# Shaping a minibinder for mRNA-decapping enzyme subunit 1

The target, mRNA-decapping enzyme subunit 1 from Schizosaccharomyces pombe: MEDENILRNAVNLQVLKFHYPEIESIIDIASHVAVYQFDVGSQKWLKTSIEGTFFLVKDQRARVGYVILNRNSPENLYLFINHPSNVHLVDRYLIHRTENQHVVGLWMFDPNDMSRIFNIVKESLLR

The starting binder, 64 residues long: MPKIKEAEREGVRLIFTRYEDGTLKVKLESINSSNIDEDTAEDMLKEYAKEEGVSLKEVAKALS

Predicted starting complex, target first:
């Protein structure tokens, strides 16, 4: 049991580093997340093709971000969260406003993951 | 001479290298641009550990 968790963590990190060698560590995991983008023109959430395991990560420069390993295609998502004011909880979404002002909605299939990840993001960005 | 074993399953490739000093190293790769399924990789590593009689801790260390 404990050894299986050690192996699982090592595997997850190596999978992430295969795609993004600059990733240093995994802060937390949400097992199933679907990614939406808010469309200002229609005022609607539009589902993207990206859906899969969510990894909250820290890179070698201590930058906080997240990776979603897409289960539907090789196109993954890796975005940085630069400031705690850029994330919010609204309805069922963990909302991330990116540096280029796009609005990403993270729909976590387990709602307990939504609140947990939100709190950890805030904590990870504090000095 | 290092001994090399390879395994492939569902888009995951593992390369196991056992050096003469007893050190084990494991390389994890994706086949054909498919994403690596971490559950598949974990299962393959557990099977290797069982077949070779090595601990999961040693296999985990070999990935790093």
């Amino acid at each position: 049991m404990e050894d299986e968790n050690i192996l699982r963590n090592a595997v997850n990190l190596q999978v992430l580093k295969f795609h993004y060698p600059e990733i240093e560590s995994i802060i937390d995991i949400a097992s199933h997340v679907a990614v939406y983008q808010f469309d200002v023109g229609s005022q609607k959430w539009l589902k993207t093709s990206i859906e899969g395991t969510f990894f909250l990560v820290k890179d070698q420069r201590a930058r906080v971000g997240y990776v979603i390993l897409n289960r539907n295609s090789p196109e993954n998502l890796y975005l940085f969260i630069n400031h705690p004011s850029n994330v919010h909880l609204v309805d069922r979404y963990l909302i991330h406003r990116t540096e280029n002002q796009h609005v990403v909605g993270l729909w976590m299939f387990d709602p307990n993951d939504m609140s947990r990840i939100f709190n950890i993001v805030k904590e990870s960005l504090l000095r | 001479m290092p001994k090399i074993k390879e395994a492939e399953r569902e888009g995951v490739r593992l390369i196991f290298t056992r050096y003469e000093d007893g050190t084990l190293k494991v390389k994890l790769e994706s086949i054909n641009s498919s994403n690596i399924d971490e559950d598949t990789a974990e299962d393959m590593l557990k099977e290797y550990a069982k077949e070779e009689g090595v601990s999961l801790k040693e296999v985990a260390k070999a990935l790093s």

The target site has a helical stretch with charged residues (D3, E4, R8), a hydrophobic face (I6, L7, A10, V11, V15, F18) and polar Q14 and H19. Nearby lie a strand and loop bearing L69, N70, S73, P74 and N76.

All structures and binding effects here are model predictions, not experimental findings. Each candidate is made from, and compared with, the best design so far, called the template.

## The binder's loop and second helix

Does N to T at position 35, with T to V at position 40, improve affinity?

Prediction: No, affinity is steady, and the template stays. T35 still rests on target P74 but gives up hydrogen bonds to N70, S73 and N76, suggesting these are dispensable. Position 40 has no lasting target contact either way.

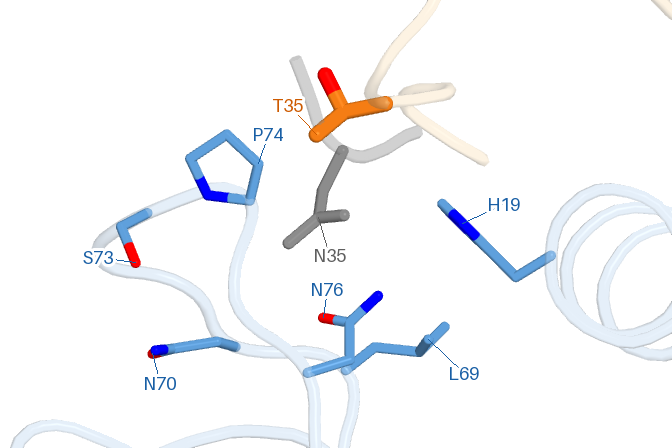
N (gray) to T (orange) at position 35, with target residues including N70, S73, P74 and N76 (blue). Here and below, any dashes link polar atoms that lie close in one sampled model; only those that persist from model to model count as bonds in the text.

Any binding benefit from L to S at position 63 and S to T at position 64?

Prediction: None; the pair is a liability. L63 lies against target A10, V11 and Q14, whereas serine offers only a backbone hydrogen bond to Q14. Position 64 stays peripheral, so lost hydrophobic contact is the likely cause.

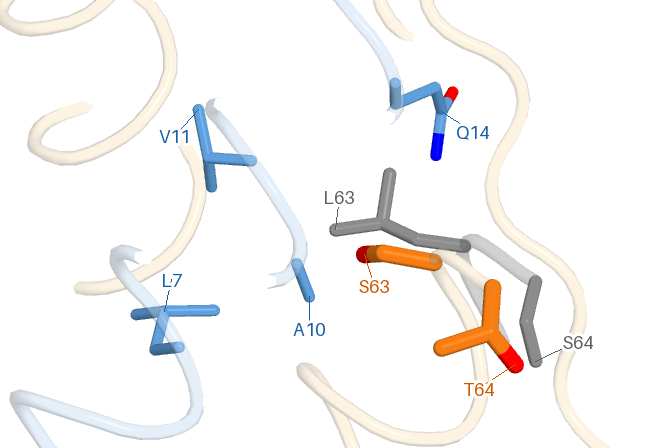
L to S at position 63 and S to T at position 64, near target A10, V11 and Q14.

True or false: N to S at position 35 with I to M at position 36 would cost some binding.

Prediction: True, a little is lost. Methionine covers target V15 and F18 as isoleucine does, while serine drops asparagine's hydrogen bonds. Either change could be responsible.

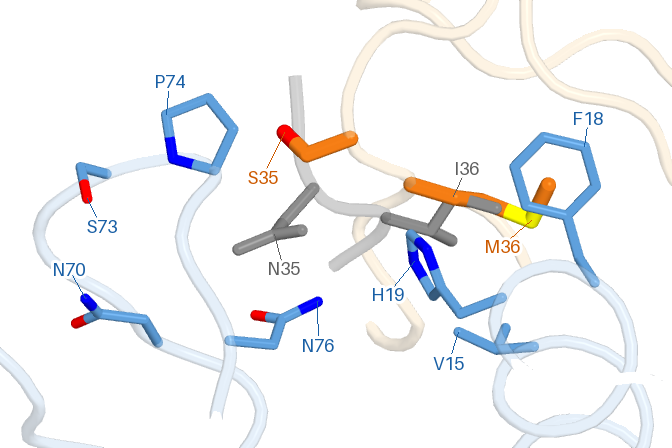
N to S at position 35 and I to M at position 36, near target V15, F18 and P74.

Could K to E at position 57 and A to M at position 60 weaken the interaction?

Prediction: Yes, likely by a lot. The binder has no reliable placement. In the template, A60 sits against target I6 and L7, and K57 grazes target D3. Methionine may crowd the helix, and glutamate may repel D3.

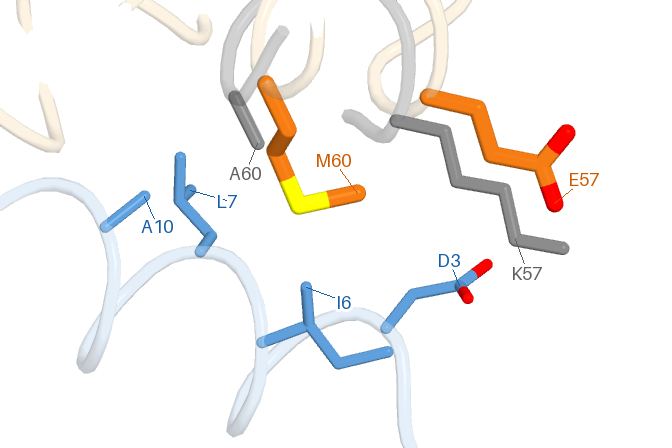
K to E at position 57 and A to M at position 60, near target D3, I6 and L7.

## The binder's third strand, loop and helices

Would you say L to I at position 28 and K to R at position 57 improve affinity?

Prediction: Yes, affinity improves, and this becomes the template. Leucine meets only target V15; isoleucine, branching nearer its backbone, meets V11, Q14 and V15. The binder's backbone at 26 and 28 now hydrogen-bonds to Q14, and R57 forms a salt bridge with target D3. Both changes may contribute.

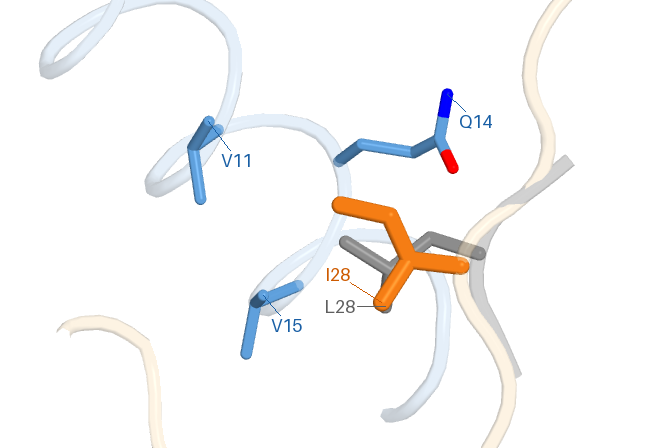
L to I at position 28, near target V11, Q14 and V15.

Any binding benefit from S to K at position 34 and N to T at position 35?

Prediction: No benefit, no harm, so neither is kept. K34 only brushes target F18 and H19. T35 again keeps contact with target P74 without asparagine's hydrogen bonds.

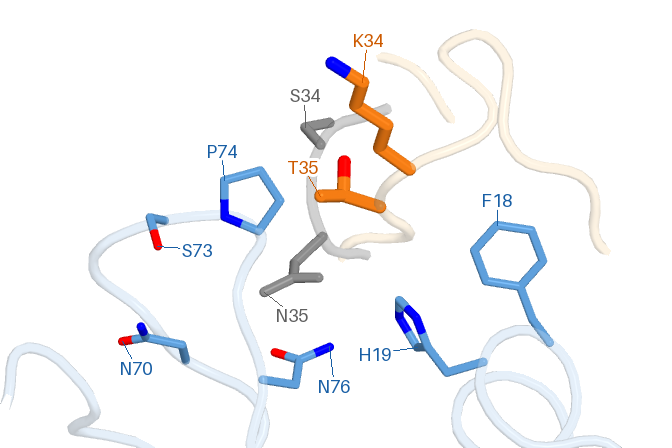
S to K at position 34 and N to T at position 35, near target F18, H19 and P74.

True or false: I to F at position 28 with N to Y at position 35 would cost binding.

Prediction: True, much is lost. F28 still touches target Q14 but loses V11, V15 and the backbone hydrogen bond. Y35 trades hydrogen bonds for glancing contacts. Either ring may be too bulky.

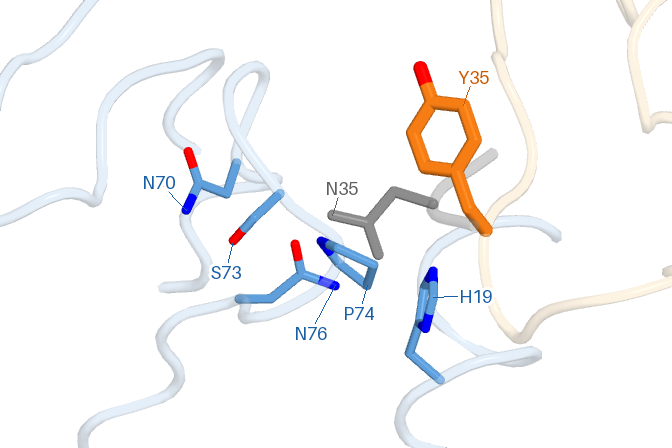
N to Y at position 35, near target H19, N70 and P74.

Could N to T at position 35 and L to A at position 45 weaken the interaction?

Prediction: Unlikely; they should strengthen it, and both enter the template. T35 now nestles against target L69 and N76, hydrogen-bonding to N76 and the P74 backbone. A45 retains leucine's contact with target L7. Since earlier T35 candidates are neutral, the smaller alanine may let the loop seat differently, though it is never tested alone.

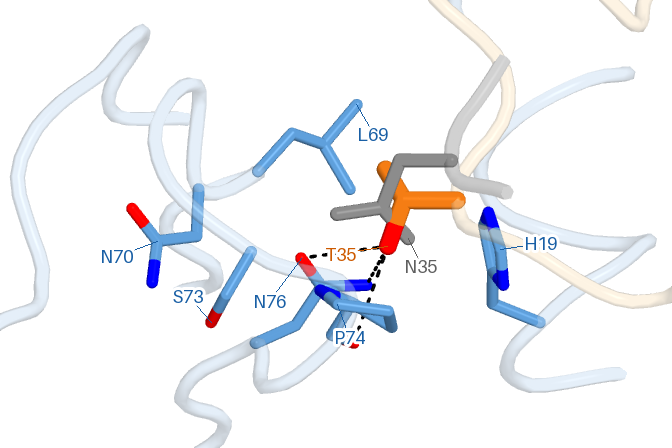
N to T at position 35, near target L69, P74 and N76.

Can you tell whether I to T at position 15 and S to K at position 34 improve affinity?

Prediction: Affinity is steady, and the template stays. Binder position 15 has no stable target contact before or after. Position 34 moves from skimming target F18 and H19 to resting on P74, to no evident advantage.

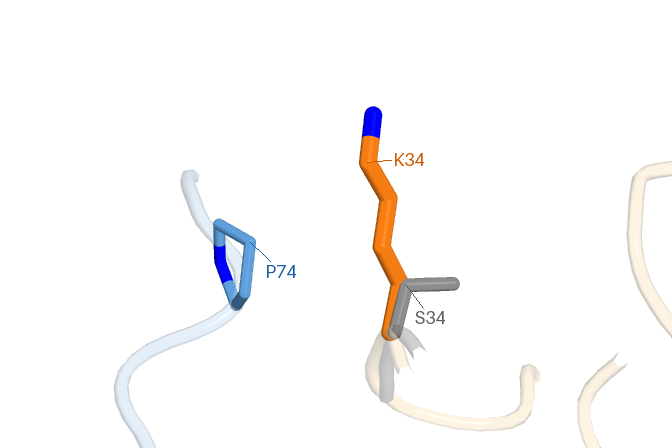
S to K at position 34, near target P74.

Any binding benefit from T to Q at position 35 and K to H at position 46?

Prediction: Neither benefit nor harm; the template stands. Q35 leaves target L69 but hydrogen-bonds to H19, N70, S73 and N76. H46 touches target L7 instead of pairing with E4, and the salt bridge to target D3 also goes. Gains and losses may cancel.

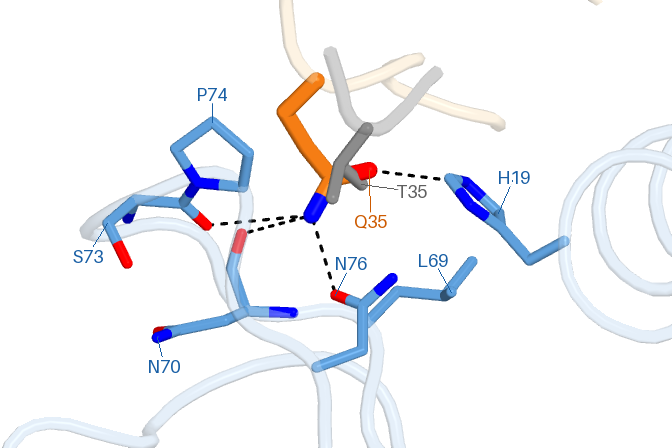
T to Q at position 35, near target H19, N70, S73 and N76.

## Along the target's hydrophobic face

True or false: I to S at position 36 with A to L at position 60 would cost binding.

Prediction: True, the loss is large, and no dependable bound arrangement emerges. Serine probably cannot replace isoleucine over target V15 and F18. Leucine, like methionine earlier, may overfill the space beside target I6 and L7.

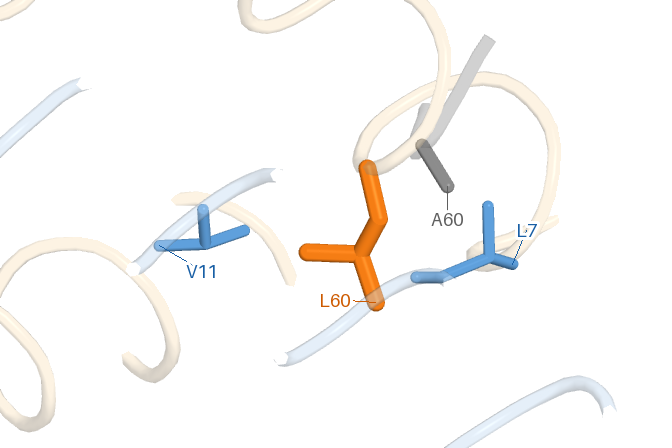
A to L at position 60, with the template overlaid, near target L7 and V11.

Could I to Y at position 28 and E to V at position 42 weaken the interaction?

Prediction: Yes, probably severely. Y28 loses target V11 and reaches F18, while binder I36 loses V15 and F18, suggesting the ring displaces it. V42 touches target R8 and V11 but cannot keep glutamate's salt bridge to R8.

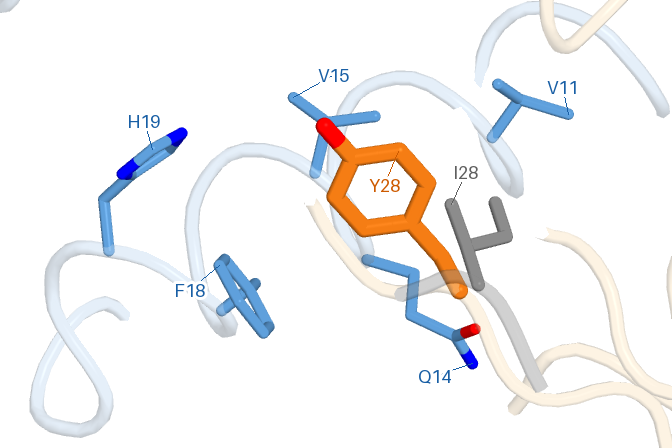
I to Y at position 28, near target V11, Q14, V15 and F18.

Does I to Y at position 28, with L to N at position 63, improve affinity?

Prediction: No, affinity drops sharply. The placement is too uncertain to assign contacts. Both original side chains cover target V11, a patch that a bulky ring and a polar amide plausibly suit poorly.

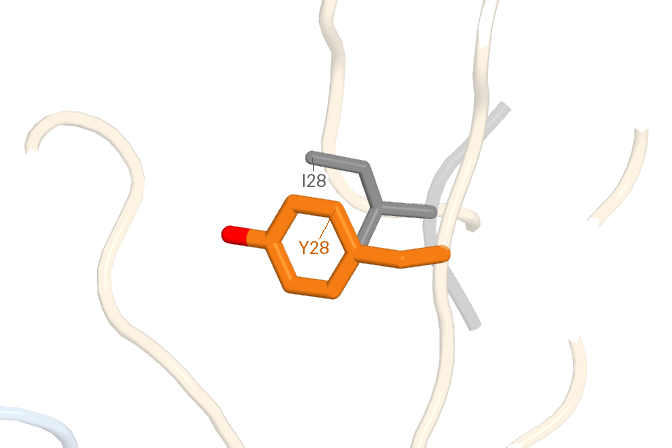
I to Y at position 28, with the template overlaid.

Any binding benefit from S to K at position 34 and E to P at position 38?

Prediction: Yes, a slight one, and both are carried forward. Position 38 exchanges a hydrogen bond to target T53 and contact with F55 for nonpolar contact with V15 and L69. K34 merely grazes target H19 and appears in earlier neutral candidates, making proline the likelier contributor.

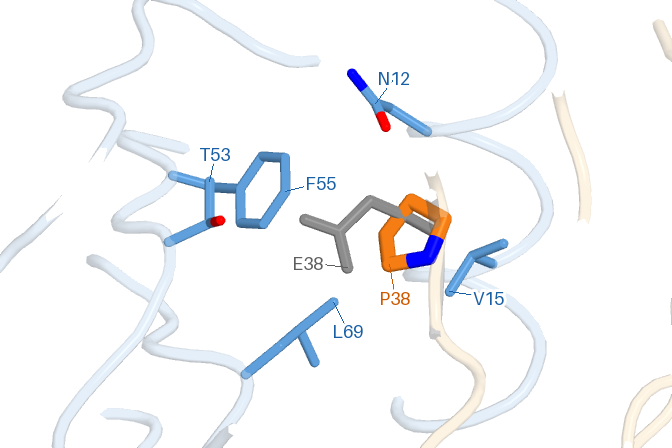
E to P at position 38, near target V15, T53, F55 and L69.

True or false: I to L at position 28 with S to F at position 30 would cost binding.

Prediction: True, some is lost. F30 adds target V15 to serine's contact with F18. However, L28 loses target V11, and the strand's backbone hydrogen bonds to Q14 disappear, suggesting isoleucine seats the strand better.

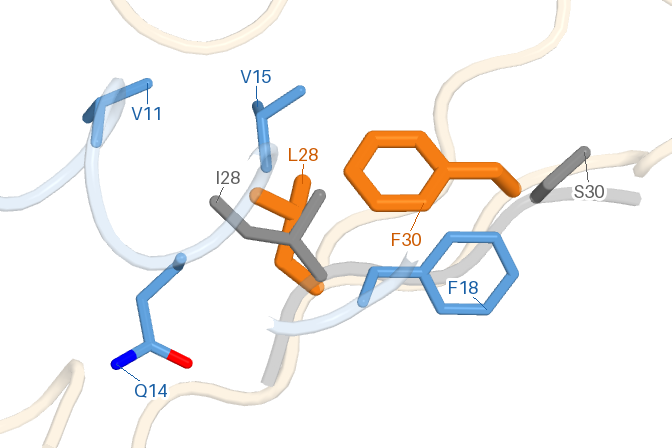
I to L at position 28 and S to F at position 30, near target V11, Q14, V15 and F18.

## The target's acidic end and its neighbors

Could T to S at position 35 and K to N at position 46 weaken the interaction?

Prediction: Yes, they likely weaken it. Serine hydrogen-bonds to target H19 and N76 but lacks threonine's methyl group and loses L69. N46 forfeits the salt bridge to target E4. Either loss could matter.

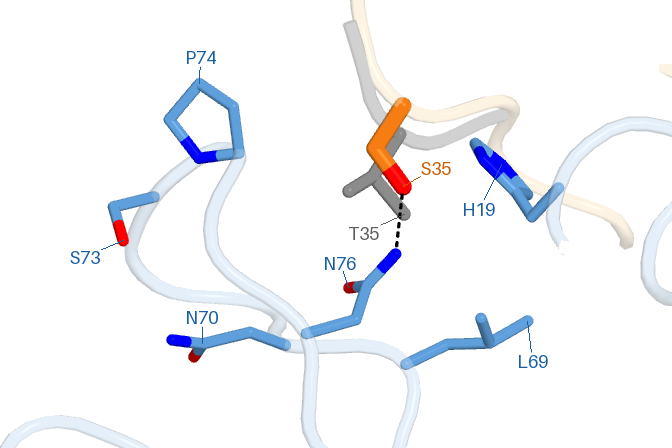
T to S at position 35, near target H19, L69 and N76.

Would R to N at position 57 and L to Y at position 63 improve affinity?

Prediction: No, affinity drops. N57 loses the salt bridge to target D3. Y63 spreads over target L7, A10, V11 and Q14, but binder I28 loses V11, V15 and its hydrogen bond to Q14, perhaps crowded aside.

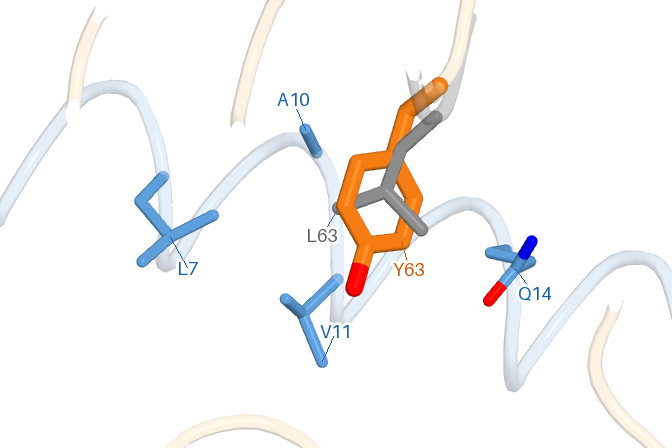
L to Y at position 63, near target L7, A10, V11 and Q14.

Any binding benefit from R to K at position 57 and V to L at position 59?

Prediction: No benefit and no harm, leaving the template unchanged. K57 touches target D3 without a salt bridge, and L59 meets target L7 as valine does. The bridge to target E4 also goes, so these charge pairs seem nonessential.

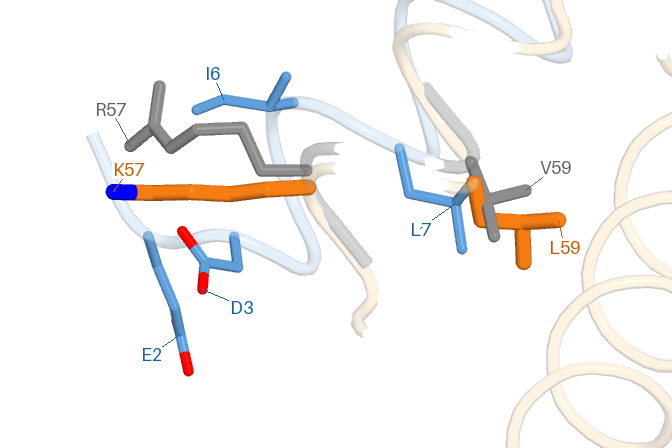
R to K at position 57 and V to L at position 59, near target D3 and L7.

True or false: V to Q at position 26 with L to N at position 56 would cost binding.

Prediction: True, a great deal. Binder positions 26 and 28 both lose their backbone hydrogen bonds to target Q14. Position 56 shifts from target D3 and E4 to D3 and L7. The polar replacements may also unsettle the binder's own packing.

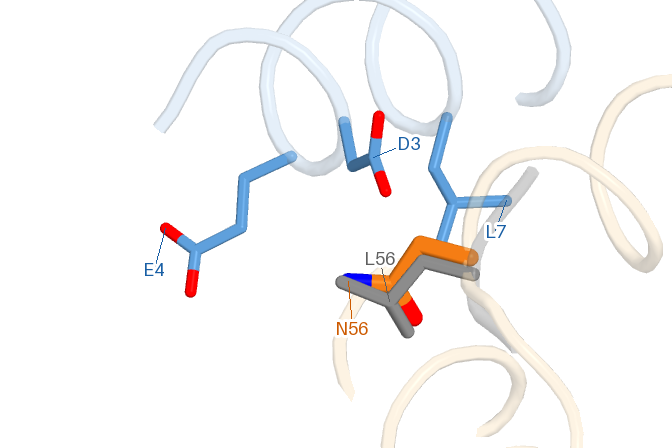
L to N at position 56, near target D3, E4 and L7.

## The whole interface

The best design, predicted to bind far better than the start, carries I28, K34, T35, P38, A45 and R57: MPKIKEAEREGVRLIFTRYEDGTLKVKIESINSKTIDPDTAEDMAKEYAKEEGVSLREVAKALS

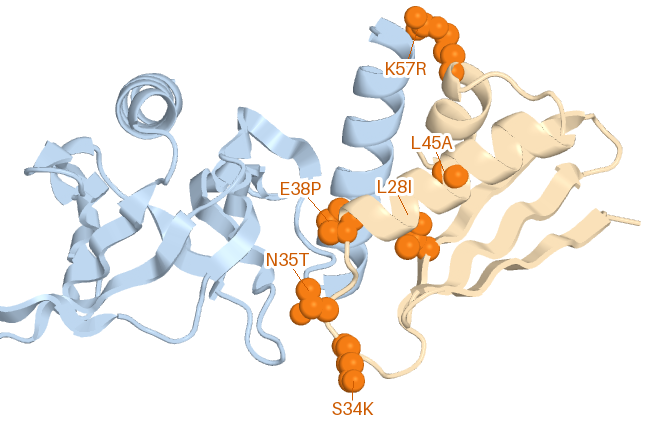
The final complex, with the target pale blue, the binder pale orange and side chains that differ from the start as orange spheres.

The predictions favor compact nonpolar side chains along the target's helical face. Binder I28 covers target V11 and V15, binder I36 covers V15 and F18, and binder L63 covers A10 and V11. Alanines at 45 and 60, and valine or leucine at 59, suit target L7, while proline at 38 appears to suit V15 and L69. Binder V26 and L56 are best retained.

Among polar contacts, they favor backbone hydrogen bonds from 26 and 28 to target Q14, and threonine or glutamine at 35 beside target N76. Glutamate at 42 complements target R8. Positive residues at 46 and 57 complement target E4 and D3, though those bridges appear less critical.

They disfavor aromatics at 28 or 35, larger residues at 60, and polar replacements at 26, 36, 56 or 63. Because the changes come in pairs, each single-position preference remains an inference.